The starting design is an antibody Fv modelled against a BrnT family toxin, with its heavy CDR3 and light CDR1 loops lying across the target's β-strands.

Target sequence: MLINSIIWLSDIIDKLEKKHAVTTNDVENIFKDLPVFHRIERGKVKGEHVYRALGRTDSGRYLVVFFIYKRTHEALVISARDMTEKEKKIYAKRK

Starting design: VH: QVQLVQSGAEVKKPGASVKVSCKASGYTFTSYDINWMRQAPGQGLEWMGWIDPEDGETTYADKFQGRVTFTLDTSISTAYMELSRLRSDDTAVYYCARSYPGSLFFGFDKWGQGTLVTVSS VL: DVVMTQSPLSLPVTLGQPASISCRSSQSLLFFEEFNLLHWYLQKPGQSPQLLIYLASNRKWGVPDRFSGSGSGTDFTLKISRVEAEDVGVYYCMQTLQYPETFGQGTKLEIK

Co-folded model of the target and the binder:
């Protein structure tokens, strides 16, 4: 999956920092180091491509990033947090 | 500043059509979807559907399918909603609103000022 | 269609006191076990709606921190910790999980 750039909303940046201690740099680290991508399926949501990226930061932190993938290959970040144990198992299996 | 400016109030007779415009400014028009809602006097809000300005793709609420058409003029950053075969119960304030970016995930972060359409014999 | 039910429909409040508005959906709004696709709007008298809260609990940039949203699945709450005169209007919840997007019937907040 090609990611040309990340779209950041100010409220999302603030929430990630305050609630999860995740910086924009941490998220950018995930995307440059071959994350595991999954398309998320849900009910009837027109044309939206919601994905999760499972990856590790340079410091070894296991993160999951949720984003909307635009046709322009831009990623609009919705949320990011530490992986659960279940997510770590999925990540290890696909790596 | 992000703005959505709608056309003025209209008075129509039953059976006619109305076309409401929504002119966007202060952002990249093709990066956000345009949604249309209406609000009958003293009533709540009703979603009518949306259009993607990037490729013109539309989704209409089933209730309005066959009577409503969304169009664009991207050269002037303007969206249009046309409602045909008007009835008296189509009397409402019609709103455009954007959803960021090409997604309903975040709700509607900017709304037009509304356009009153009155349908009376 | 997903039915959104608000309570109360009318909410008179004394200035400076807390207010709480409930929104209940006819089916779960939890998307992918992660996000509640539920949003809150305020329509002040004579104005168009304005977004307050998105994804159940996220304040839109510029919304005062006296507003907070909570809940998950089918039950959601909007709270105002200390009501101010500018908070008067009709509050709507809205779901974006399924077409058609649907709104609650509104809660009119007014100062008594």
């Amino acid at each position: 999956m090609l990611i040309n750039s990340i779209i950041w909303l100010s409220d999302i940046i603030d929430k990630l920092e305050k609630k999860h201690a995740v910086t924009t740099n941490d998220v950018e680290n995930i995307f440059k180091d071959l994350p595991v991508f999954h398309r998320i399926e849900r009910g009837k949501v027109k044309g939206e491509h919601v994905y999760r990226a499972l990856g590790r930061t340079d410091s070894g932190r296991y993160l999951v990033v949720f984003f909307i993938y635009k046709r322009t290959h831009e990623a609009l970040v919705i949320s990011a947090r530490d992986m659960t144990e279940k997510e770590k198992k999925i990540y290890a299996k696909r790596k | 500043q992000v703005q959505l400016v709608q056309s003025g109030a209209e008075v129509k007779k039953p059976g006619a059509s109305v076309k409401v415009s929504c002119k966007a400014s202060g952002y990249t028009f093709t990066s956000y979807d345009i949604n249309w809602m209406r609000q009958a006097p003293g009533q709540g809000l009703e979603w009518m559907g949306w259009i993607d300005p990037e490729d013109g793709e539309t989704t209409y609420a089933d209730k309005f399918q066959g009577r409503v058409t969304f169009t664009l003029d991207t050269s002037i950053s303007t969206a249009y909603m046309e409602l045909s075969r008007l009835r008296s119960d189509d009397t409402a304030v019609y709103y455009c609103a954007r959803s960021y970016p090409g997604s309903l995930f975040f709700g509607f972060d900017k709304w037009g000022q509304g356009t009153l359409v009155t349908v009376s014999s | 269609d997903v039915v959104m039910t608000q309570s109360p429909l009318s909410l008179p409040v004394t200035l400076g006191q807390p207010a709480s508005i409930s929104c209940r959906s006819s089916q779960s709004l939890l998307f992918f076990e992660e996000f509640n696709l539920l949003h809150w709007y305020l329509q002040k008298p004579g104005q168009s709606p304005q977004l307050l809260i998105y994804l159940a609990s996220n304040r839109k940039w510029g919304v005062p921190d006296r507003f907070s949203g909570s809940g998950s699945g089918t039950d959601f709450t909007l709270k105002i910790s200390r009501v101010e005169a500018e908070d008067v209007g009709v509050y709507y919840c809205m779901q974006t999980l399924q077409y058609p997007e649907t709104f609650g019937q509104g809660t009119k907040l007014e100062i008594k």

Every structure and outcome here comes from computer prediction, with nothing measured at the bench. Numbering runs sequentially along each chain, and antibody residues are labelled heavy or light.

Heavy F105 and F106 and light F31, F32 and F35 cover a hydrophobic patch that includes target I40, V50, F66, L76 and I78. At its rim, heavy D52, E54 and D55 form salt bridges with target R71, and light E34 forms one with target R81. Light Y54 and N58 hydrogen-bond to D11 and K15 on a target helix.

Round 1 tries heavy E54Y+P101N+F105I, replacing the CDR2 glutamate paired with target R71 and two CDR3 residues, the proline against target L76 and the phenylalanine on target V50 and I78. Predicted affinity increases. The tyrosine rests against R71, the asparagine meets target E48 and I68, and the isoleucine reaches I68 while keeping V50 and I78. Fuller coverage around I68 may be responsible, though no substitution is tested alone. All three enter the parent sequence, the running best on which later rounds build.

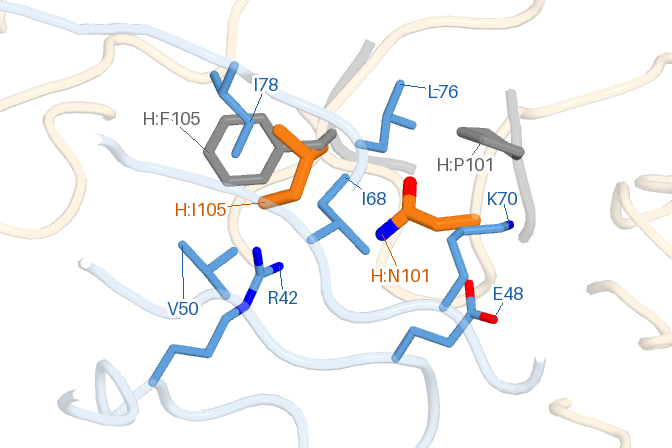
Heavy F105I and P101N near target E48, V50, I68 and I78, with old side chains gray, new ones orange and target residues blue. Throughout, dashed lines are the polar contacts of just the one model drawn; a bond that most other predictions lack is treated as absent in the text.

Round 2 combines heavy W50D+I105E with light E34Y. Heavy W50 lies against target K46, heavy I105 covers target V50, I68 and I78, and light E34 touches target F66 and pairs with R81. The result is a much poorer predicted binder. No reliable pose emerges, so new contacts cannot be read, but a carboxylate among three aliphatic side chains is a plausible liability.

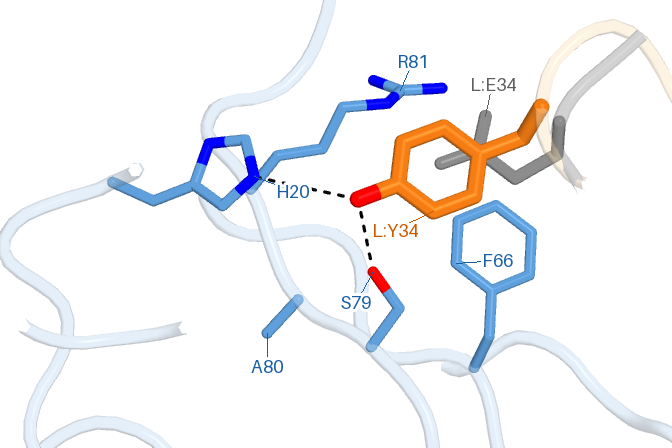
Light E34Y beside target F66, S79 and R81.

In round 3, heavy E54 is restored through Y54E, alongside light F32G. The tyrosine leans on target R71, and the phenylalanine on target I40, R52 and F66. Predicted affinity decreases. The glutamate only grazes target R71 and T72, without regaining its salt bridge, and the glycine hardly reaches I40. Losing the surface of two aromatic rings probably explains the decline.

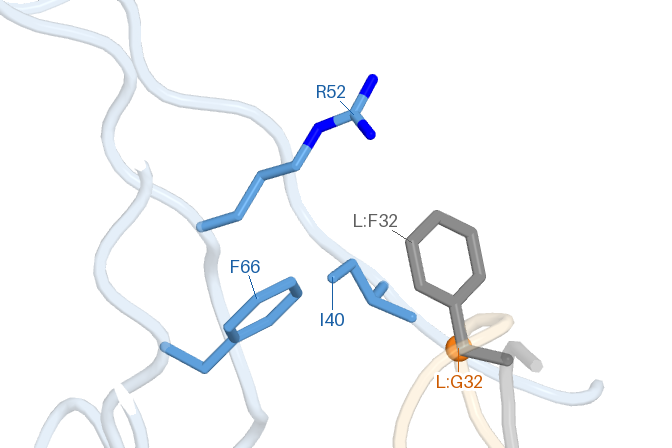
Light F32G with target I40, R52 and F66.

Round 4 makes heavy W50A+S103E and light F35V. In the parent sequence, the tryptophan contacts target K46, the serine has backbone hydrogen bonds with target R42 and K44, and the phenylalanine covers target F66, I78 and S79. Predicted affinity decreases sharply, and the antibody cannot be placed with confidence. Shrinking two aromatics may remove too much packing, although the added charge could also contribute.

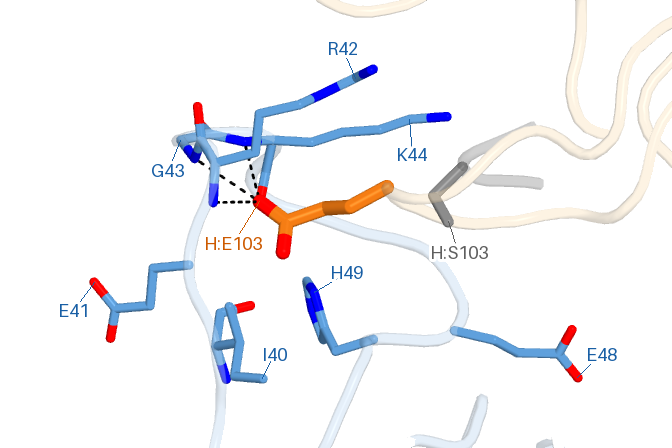
Heavy S103E near target E41, R42, K44 and E48.

Heavy S31D and light F31M+S57I make up round 5. Heavy S31 has a backbone hydrogen bond with target K70, light F31 sits on target I40, R42 and V50, and light S57 skims target K15. This is a far poorer predicted binder. The aspartate loses the hydrogen bond, the methionine retains only R42, and the isoleucine merely brushes target K15 and K19. A flexible methionine may cover the hydrophobic patch less well than a flat ring.

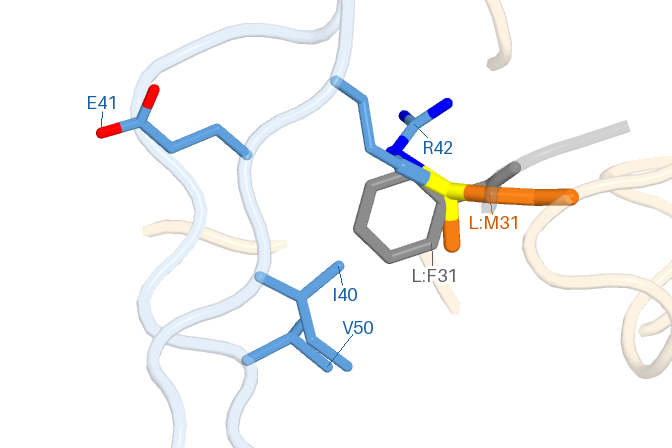
Light F31M among target I40, R42 and V50.

Round 6 tests light F31W+F32V+T96Q. The two phenylalanines together span target I40, R42, V50, R52 and F66, while the threonine has backbone hydrogen bonds with target R42 and K44. A large decrease in predicted affinity follows. The tryptophan keeps just V50, the valine I40 and the glutamine K44. Even the larger ring loses contacts, suggesting that shape matters here as well as hydrophobicity.

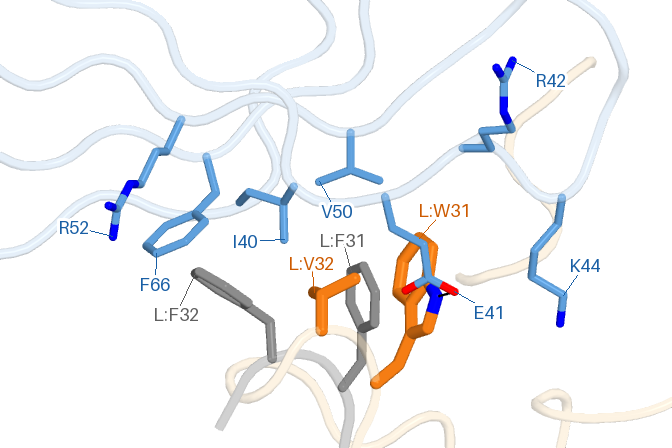
Light F31W+F32V facing target I40, R42, V50, R52 and F66.

Round 7 applies light F31E+F32Y+E34S, changing the same two rings over target I40 and the glutamate paired with target R81. The variant is a much poorer predicted binder. The tyrosine and serine both touch target F66 and make hydrogen bonds, but light E31 finds no stable partner and the R81 salt bridge is gone. The new polar contacts apparently cannot repay those losses.

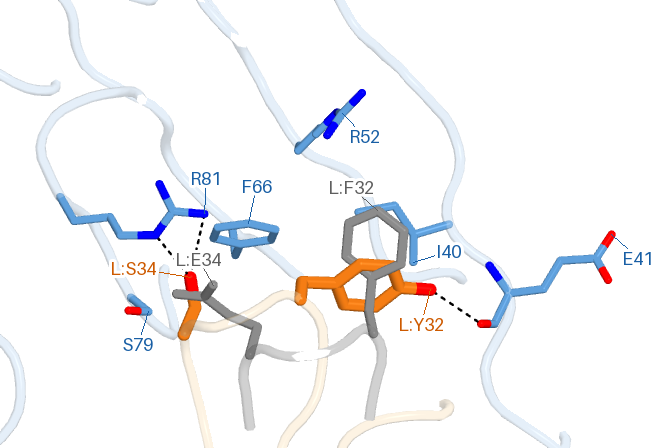
Light F32Y+E34S with target I40, E41, F66 and R81.

Round 8 pairs heavy S103R with light N58D. The serine makes backbone hydrogen bonds with target R42 and K44, and the asparagine hydrogen-bonds to target K15. This gives a better predicted binder. The arginine lies against target V45 and the aspartate forms a salt bridge with K15, while several light-chain contacts with K44 disappear. The charge pair, the new packing or both may outweigh that cost. Both substitutions join the parent sequence.

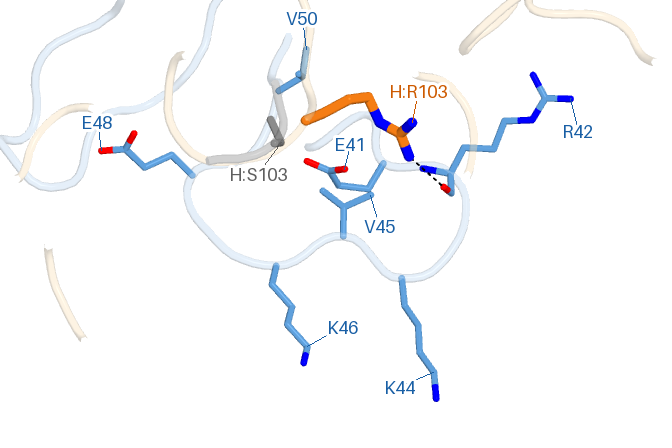
Heavy S103R beside target E41, R42, K44 and V45.

Round 9 introduces heavy F106S and light W61S. The phenylalanine nestles among target L9, I12, I68, L76 and I78, and the tryptophan rests on target S10 and D11. Predicted affinity decreases steeply. Light S61 hydrogen-bonds to D11, but heavy S106 holds no lasting contact, probably leaving the hydrophobic hollow between helix and strands unfilled.

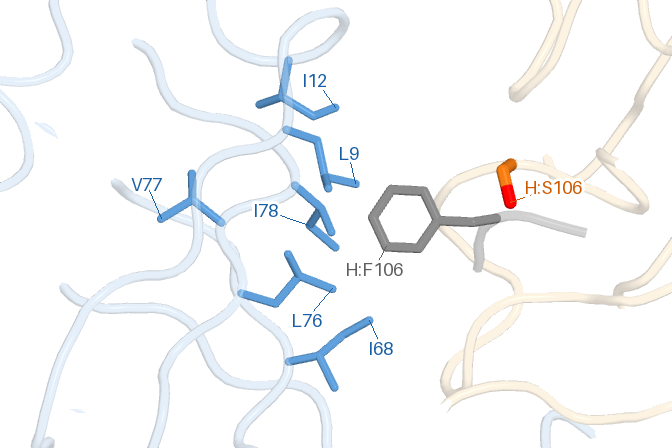
Heavy F106S amid target L9, I12, I68, L76 and I78.

In round 10, heavy D55R+R103L and light F35L replace a salt-bridge partner of target R71, the arginine on target V45 and the ring over target F66, I78 and S79. The design is a far poorer predicted binder. Heavy R55 brings positive charge against R71, heavy L103 makes only glancing contacts, and light L35 keeps I78 alone. Repulsion and thinner packing are both likely contributors.

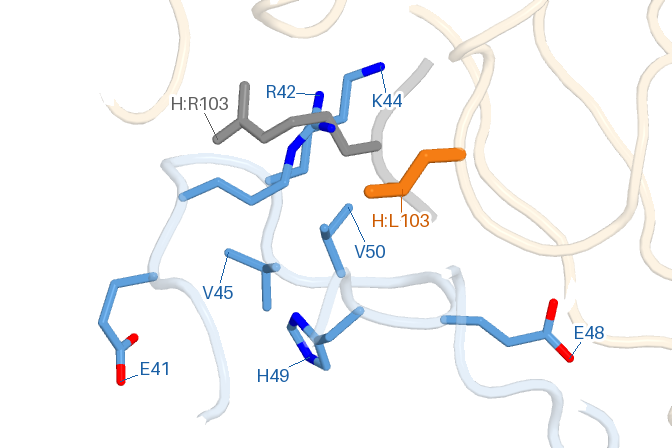
Heavy R103L near target K44, V45, E48 and V50.

Round 11 repeats heavy Y54E with light F32G on the updated parent sequence, where the rings still meet target R71 and target I40, R52 and F66, respectively. This time predicted affinity decreases greatly. The pose shifts, the glutamate ends up near the like-charged target E48, and the glycine scarcely touches I40. Heavy F106 also loses target L9 and L76, so the removed rings may help keep the whole antibody seated.

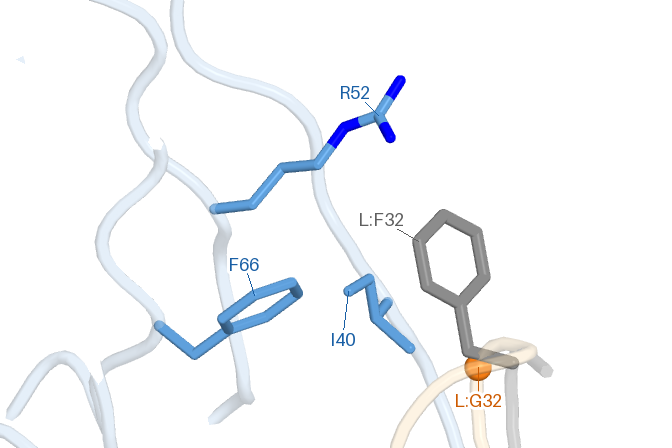
Light F32G opposite target I40, R52 and F66.

Round 12 tries heavy D52E+N101Y, at an aspartate paired with target R71 and an asparagine against target E48. Predicted affinity decreases markedly. Both new residues keep those partners, so the direct contacts do not explain the result. Elsewhere, heavy E57 loses target K46 and heavy F106 loses target I68, hinting that the extra bulk displaces neighbours.

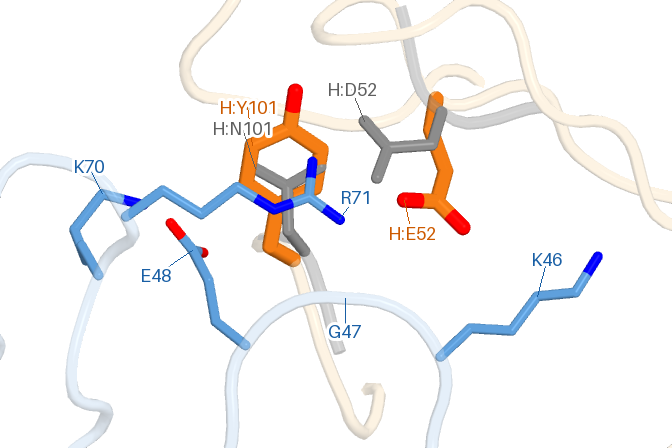
Heavy D52E+N101Y with target K46, E48, K70 and R71.

Round 13 makes heavy Y54I+N101P+R103S, at residues touching target R71, E48 and V45, respectively. A much poorer predicted binder results. The isoleucine has no consistent contact, and the proline and serine, both starting residues, only skim the target. Heavy I105 and F106 each lose target I68, again suggesting that coverage of this strand residue matters.

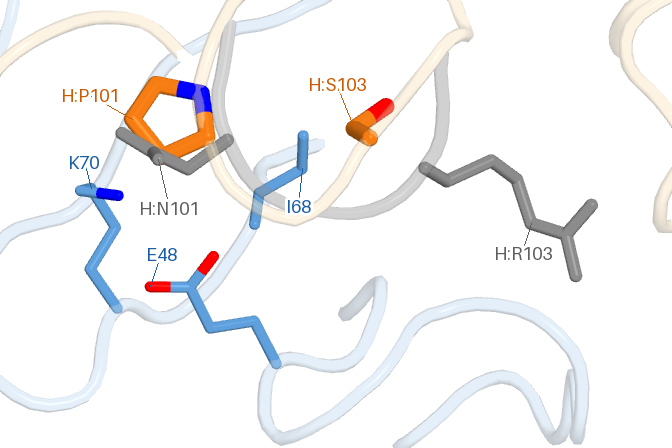
Heavy N101P+R103S near target E48, I68 and K70, with the old binder laid onto the new pose.

Round 14 combines heavy F106W, in the hollow lined by target L9, I12, I68, L76 and I78, with light F32I, over target I40, R52 and F66. Predicted affinity decreases. The tryptophan preserves its position's contacts, but the isoleucine gives up R52, and heavy I105 loses I68. The larger ring may crowd its neighbours, or the isoleucine may cover too little.

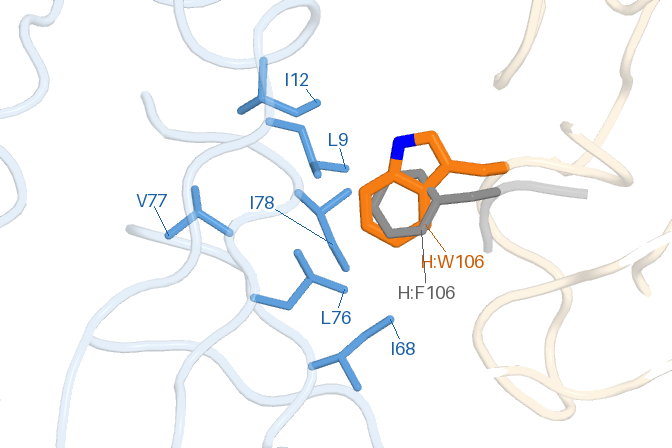
Heavy F106W surrounded by target L9, I12, I68, L76 and I78.

Round 15 brings heavy Y54L and light L30H+Y54I. Heavy Y54 lies on target R71, light L30 has no regular partner, and light Y54, a framework residue, touches target I12 and hydrogen-bonds to target D11. The outcome is a far poorer predicted binder. None of the replacements engages the target steadily. Aliphatic side chains presumably lack the tyrosines' reach, and isoleucine has no hydroxyl to offer D11.

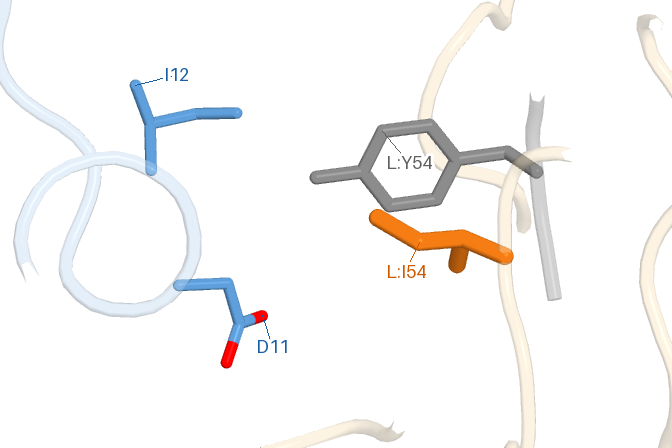
Light Y54I next to target D11 and I12.

Round 16 tests heavy D55N+L104A. The aspartate forms a salt bridge with target R71, while the leucine makes no persistent target contact. Predicted affinity increases. The asparagine only brushes R71 and the alanine remains unengaged, so these contacts do not account for the gain. With heavy D52 already paired to R71, a second acid may be dispensable. Both substitutions are kept.

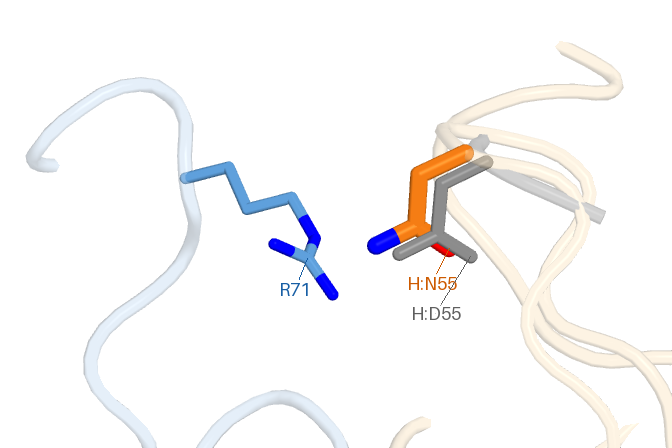
Heavy D55N beside target R71.

The best design overall is that of round 16, carrying heavy E54Y+D55N+P101N+S103R+L104A+F105I and light N58D. It is a far better predicted binder than the start, with a confidently modelled interface.

Final design: VH: QVQLVQSGAEVKKPGASVKVSCKASGYTFTSYDINWMRQAPGQGLEWMGWIDPYNGETTYADKFQGRVTFTLDTSISTAYMELSRLRSDDTAVYYCARSYNGRAIFGFDKWGQGTLVTVSS VL: DVVMTQSPLSLPVTLGQPASISCRSSQSLLFFEEFNLLHWYLQKPGQSPQLLIYLASDRKWGVPDRFSGSGSGTDFTLKISRVEAEDVGVYYCMQTLQYPETFGQGTKLEIK

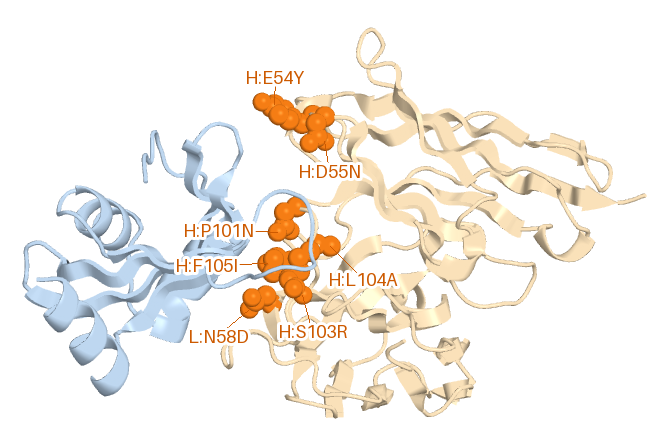
The whole final complex, with the target pale blue, the binder pale orange and side chains that differ from the start as orange spheres.

For this target, the predictions favor close hydrophobic coverage of the strands: isoleucine at heavy 105 and phenylalanine at heavy 106 around target I68 and I78, and phenylalanines at light 31, 32 and 35 across target I40, V50 and F66. Aromatics also suit the rim, with heavy W50 on target K46, heavy Y54 on target R71, and light Y54 and W61 around target D11.

The favored charges have specific partners. Heavy D52, light E34 and light D58 pair with target R71, R81 and K15, respectively, and heavy R103 reaches target E41 in the final model. Neutral asparagine serves at heavy 55 and at heavy 101, where it hydrogen-bonds to the backbone of target E48.

Because substitutions always come in groups, these preferences are inferences. Taken together, the predictions argue against shrinking the contact aromatics, putting acidic or small polar residues on the hydrophobic patch, placing positive charge beside target R71, and enlarging side chains that already fit, such as light F31 and heavy F106.